Biochemist: A methionine on one of the target's helices sits at the centre of this site. The target is a DUF2787 domain-containing protein from Vibrionaceae: MPVETTTQTQLTFANTVQGISDKLLDALRAAVSNKDTSQAITVTINFRDSSYSAEAGGFHPIEVCFTKINSNHCHFLYITDFSISGGYYPELARDLDFDIGNNAFFARYSGWQCLDSKDVREMYKLWEGNFLAYLDINAFDEIKVECF

The starting design is a 93-residue minibinder: DDDSRFYFFRDDDVVVLVNFGDDFVNISVYVFIINGSGPIILADHEQIPALDDDEVVEIKVEYEVDDDDGRRRRIEVEIEVDRDGVEVEVEYD

How do they meet?

Structural biologist: Every structure and outcome here is predicted, and none is measured. That methionine, M123, touches binder residues F8, V15, Y30 and F32. Binder strands also cover target Y109 and S110, while a binder loop reaches target N130 and Y134. Each candidate alters the baseline, the best binder so far.

Biochemist: Do N35L, G36P and I41S help or hurt?

Structural biologist: They are predicted to help, and become the baseline. In the binder loop, I41 only grazes the target, whereas S41 rests against target Y134 and hydrogen-bonds to it through both backbone and side chain. Binder I34 and P39 gain target A133, although I40 loses its backbone bond to Y134. L35 and P36 make no lasting contact but may shape the loop, so serine cannot take sole credit.

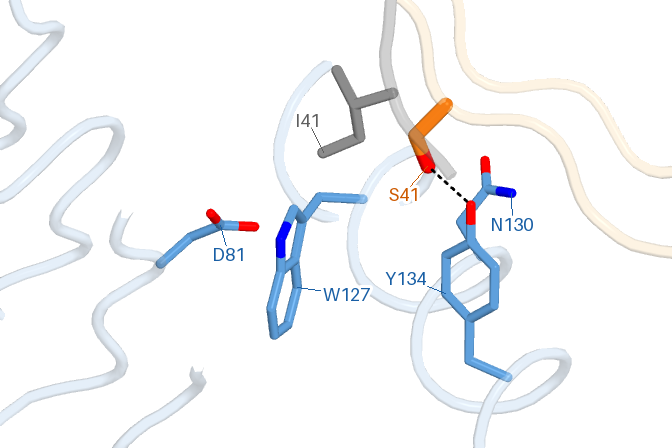
I41S is shown with the old side chain gray, the new one orange, and target D81, W127, N130 and Y134 blue. In every panel, a dashed line is a polar contact in that particular model; the text counts only contacts that most of the models share.

Biochemist: Tell me whether S28V with D93N binds better or worse than the baseline.

Structural biologist: Worse, by prediction. On strand 3, valine settles against target Y109, which serine only brushed, while position 93 stays off the interface. The contacts don't explain the decline.

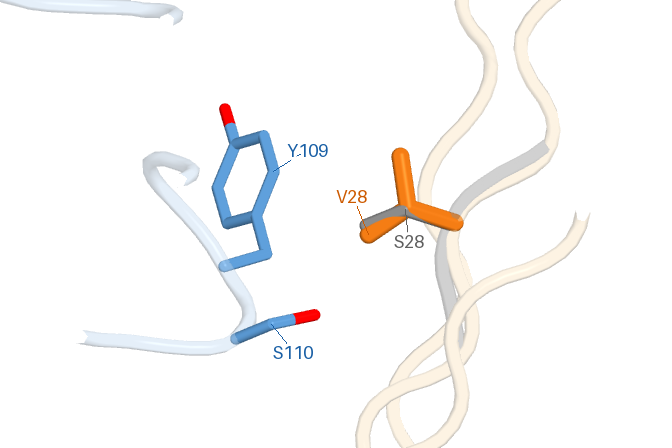
S28V is shown beside target Y109 and S110.

Biochemist: Characterise the outcome of F8L, I34L and S41V.

Structural biologist: Impaired binding is predicted. V41 loses the serine's hold on target Y134, plausibly in part because it has no hydroxyl. On strand 1, L8 keeps target D119 but trades M123 for V120, and loop residue 34 moves from target A133 to N130. Any of these could contribute.

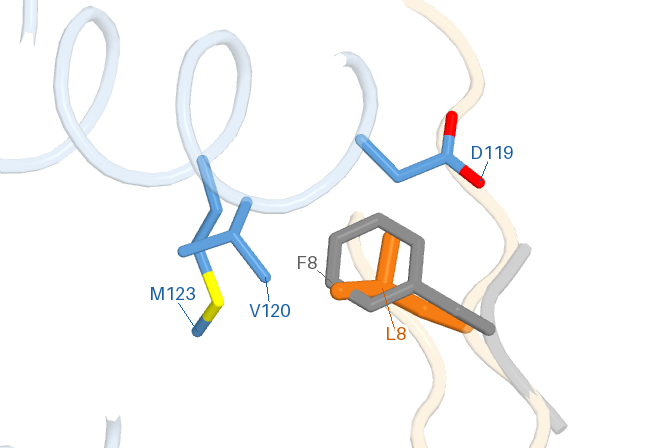
F8L is shown with target D119, V120 and M123.

Biochemist: Does V15W with N19L help or hurt?

Structural biologist: It hurts predicted binding badly. In the baseline's strand 2, V15 touches target M123 and N19 touches target S110. The candidate cannot be placed reliably, so its contacts are unknown. Tryptophan may crowd the methionine, or leucine may suit the polar serine poorly.

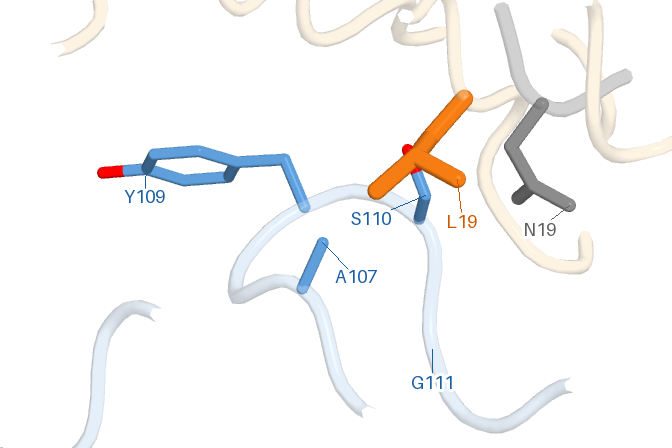
N19L is shown with the candidate laid onto the baseline pose, near target A107, Y109, S110 and G111.

Biochemist: Is binding better or worse with V15Y and F32Y?

Structural biologist: Far worse, as modelled. Y15 keeps the valine's contact with target M123 and adds a hydrogen bond to the backbone of D119. Binder F32 lies among target M123, L126, W127 and N130, but Y32 loses M123. Binder F8 loses it too, and I33 gives up its backbone bond to N130. This largely greasy patch may accommodate extra bulk and hydroxyls poorly.

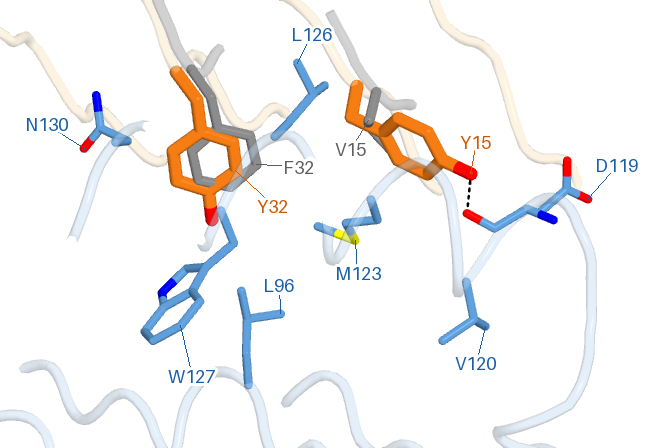
F32Y and V15Y are shown among target L96, D119, V120, M123, L126, W127 and N130.

Biochemist: How would you characterise N26H with Y30L?

Structural biologist: Severely impaired predicted binding, with no dependable placement. Both sit on strand 3, where N26 touches target Y109, and Y30 hydrogen-bonds to target D95 while lying against L96 and M123. Leucine is hydrophobic but cannot supply that bond, a possible cost that cannot be separated from N26H.

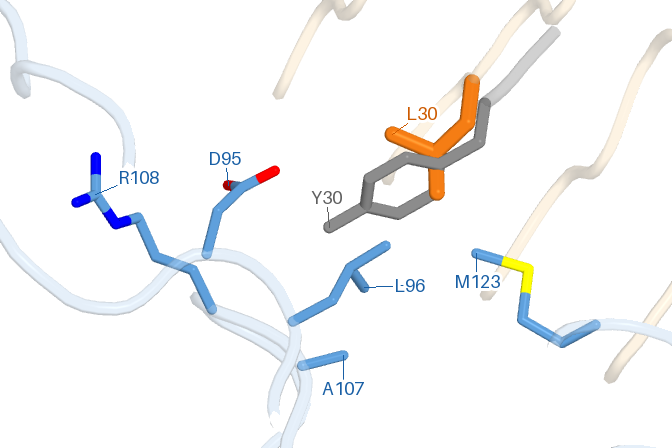
Y30L is shown with target D95, L96, A107, R108 and M123.

Biochemist: Do I33T, S41E and H45Y help or hurt?

Structural biologist: They hurt, in the prediction. T33 loses the backbone bond to target N130, although binder F32 gains one. E41 gives up the serine's bonds to target Y134 and merely skims H60. On strand 4, Y45 touches target Y109 as histidine did, so I suspect the rearranged loop.

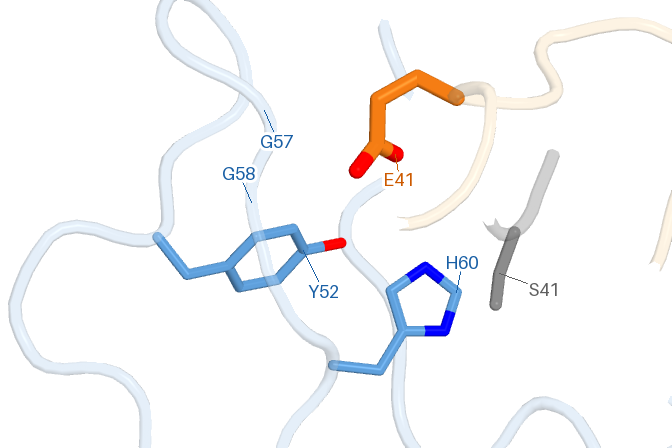
S41E is shown with the old binder laid onto the new pose, near target Y52, G57, G58 and H60.

Biochemist: Tell me whether N26I and I40H leave binding better or worse.

Structural biologist: Much worse, as computed, and the binder shifts. Position 26 still touches target Y109, but H40 loses the isoleucine's backbone bond to N130. Binder P39 leaves target A133 and I137, and S41 loses its backbone bond to Y134. A new bond from binder N19 to the backbone of target S110 apparently cannot compensate.

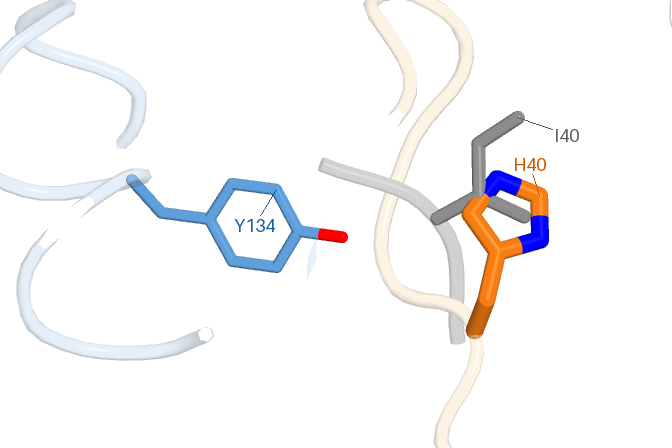
I40H is shown with the old binder laid onto the new pose, beside target Y134.

Biochemist: Characterise the outcome of Y30L with P39S.

Structural biologist: Greatly impaired binding is expected, and no trustworthy arrangement emerges. The substitutions remove the hydroxyl that bonds to target D95 and the loop proline that rests on target A133, Y134 and I137. Both candidates carrying Y30L fare badly, which suggests the tyrosine matters, though neither isolates it.

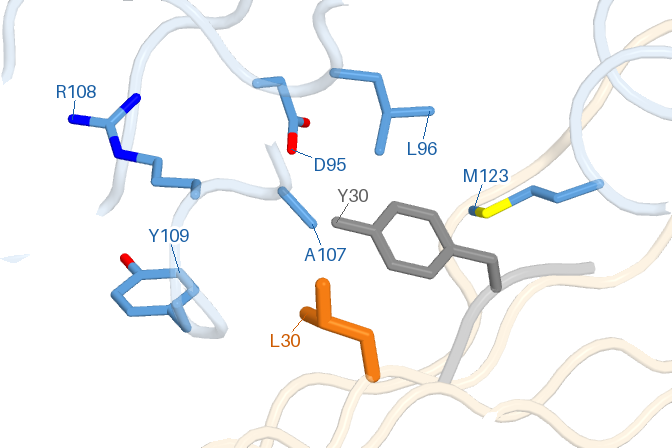
Y30L is shown with the candidate laid onto the baseline pose, near target D95, L96, A107, R108, Y109 and M123.

Biochemist: Does F8L with V31D help or hurt?

Structural biologist: It helps predicted binding, and both substitutions join the baseline. L8 touches target D119 and M123 as phenylalanine did, while position 31, on strand 3, has no stable contact before or after. Binder L17 gains M123, and F32 gains target L96 and a backbone bond to N130. Binder I40 loses its bond to N130, and P39 leaves A133 and I137. The smaller leucine may let its neighbours settle, but F8L also appears in a losing candidate, so its companions seem to matter.

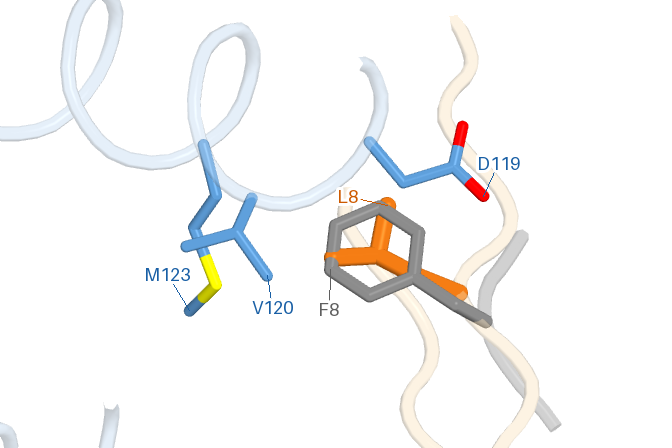
F8L is shown against target D119, V120 and M123.

Biochemist: Against that baseline, are R10K, N26H and F32Y better or worse?

Structural biologist: Far worse by prediction, with a placement too uncertain to read. In the baseline, R10 on strand 1 touches target L126, N26 touches Y109, and F32 nestles among L96, M123, L126 and W127. Burying a hydroxyl there could be costly, which fits both F32Y candidates, but N26H is also a repeat suspect.

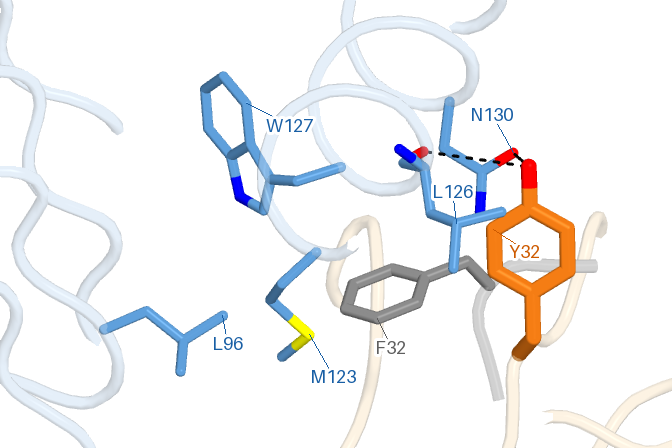
F32Y is shown among target L96, M123, L126, W127 and N130.

Biochemist: What is the binding outcome of F6Y with L35H?

Structural biologist: Strongly impaired, as modelled. On strand 1, F6 touches target F105, S110 and Q113, whereas Y6 keeps only Q113. H35 retains the backbone bond that L35 now makes to target Y134, but binder I33 loses its bond to N130. Packing lost without replacement may be responsible.

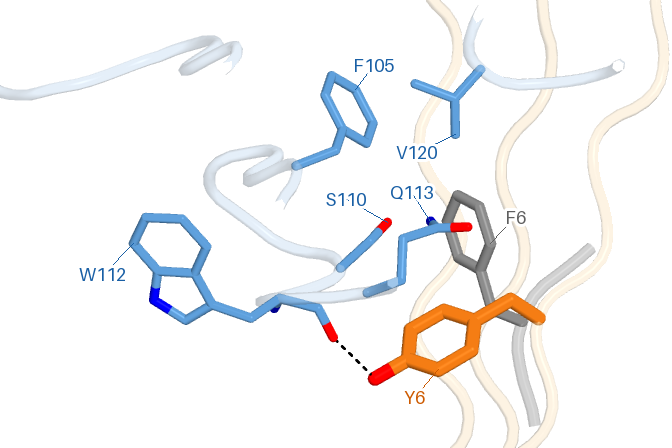
F6Y is shown with target F105, S110, W112, Q113 and V120.

Biochemist: Do F6E, N26K and L35T help or hurt?

Structural biologist: They are predicted to hurt greatly. E6 also keeps only target Q113, and a carboxylate is probably a poor partner for F105. K26 moves from target Y109 to S110, while T35 preserves the backbone bond to Y134. Binder N19 loses S110 and I33 its bond to N130, though S41 gains one to target D95.

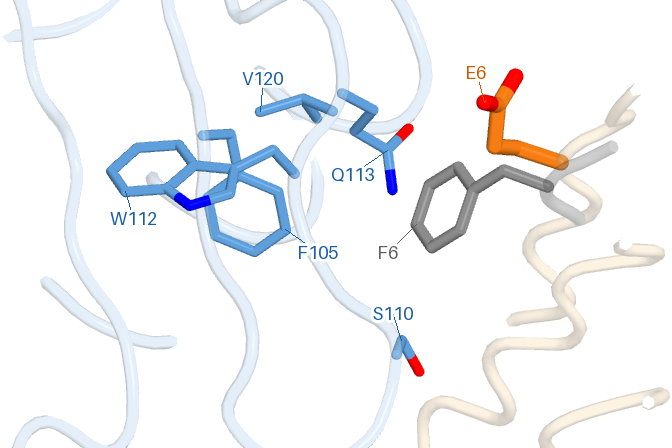
F6E is shown with target F105, S110, W112, Q113 and V120.

Biochemist: Tell me whether R10Y with I34E binds better or worse.

Structural biologist: Far worse, as computed. Position 10 exchanges target L126 for E122. Binder I34 spans target N130, A133 and Y134, but glutamate retains only A133. Binder I33 loses its backbone bonds to N130 and Y134, and F32 loses L96. A charge against this helix face may unseat the loop.

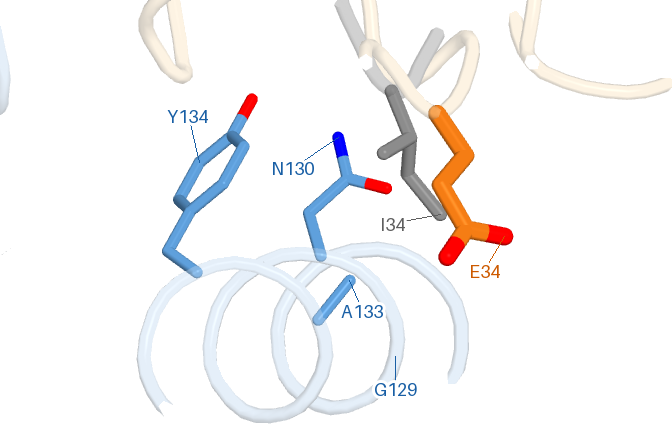
I34E is shown beside target G129, N130, A133 and Y134.

Biochemist: Characterise the outcome of F6H, I34L and S41A.

Structural biologist: Predicted binding is about unchanged, so the baseline stays. H6 keeps target Q113 and loses F105 and S110, but adds a hydrogen bond to the backbone of W112, which may compensate. L34 preserves the isoleucine's contacts. S41 only grazes the target in this baseline, so alanine has little to forfeit. Binder N26 loses Y109 and I33 its backbone bonds, suggesting that losing those bonds cannot alone explain the earlier declines.

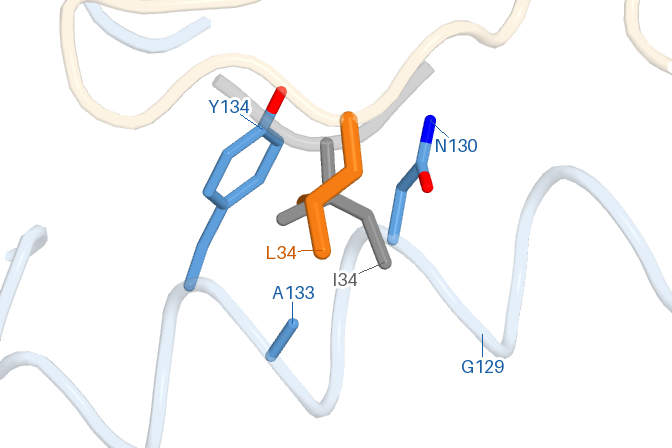
I34L is shown beside target G129, N130, A133 and Y134.

Biochemist: Which design is best overall?

Structural biologist: The one carrying F8L, V31D, N35L, G36P and I41S, predicted to bind far better than the start: DDDSRFYLFRDDDVVVLVNFGDDFVNISVYDFIILPSGPISLADHEQIPALDDDEVVEIKVEYEVDDDDGRRRRIEVEIEVDRDGVEVEVEYD

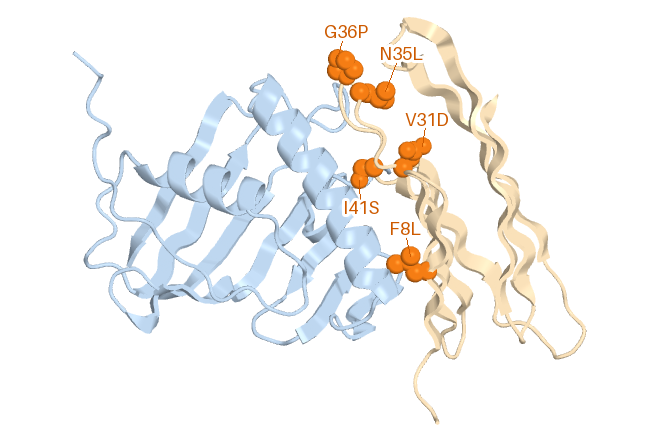
The whole final complex shows the target pale blue, the binder pale orange, and side chains that differ from the start as orange spheres.

Biochemist: What does this target want from a binder?

Structural biologist: The predictions favor hydrophobic cover for target M123 from binder L8, V15, L17, Y30 and F32, with tyrosine at 30 reaching target D95 and phenylalanine at 32 meeting L126 and W127. Along target N130, A133 and Y134, they favor a loop offering backbone hydrogen bonds, a branched hydrophobic residue at 34 and proline at 39. Binder position 6 suits phenylalanine and may tolerate histidine.

They disfavor candidates with large aromatics at 15, leucine at 30, tyrosine at 6 or 32, glutamate at 6 or 34, or replacements for R10 or N26. Since substitutions always come in groups, each preference remains an inference.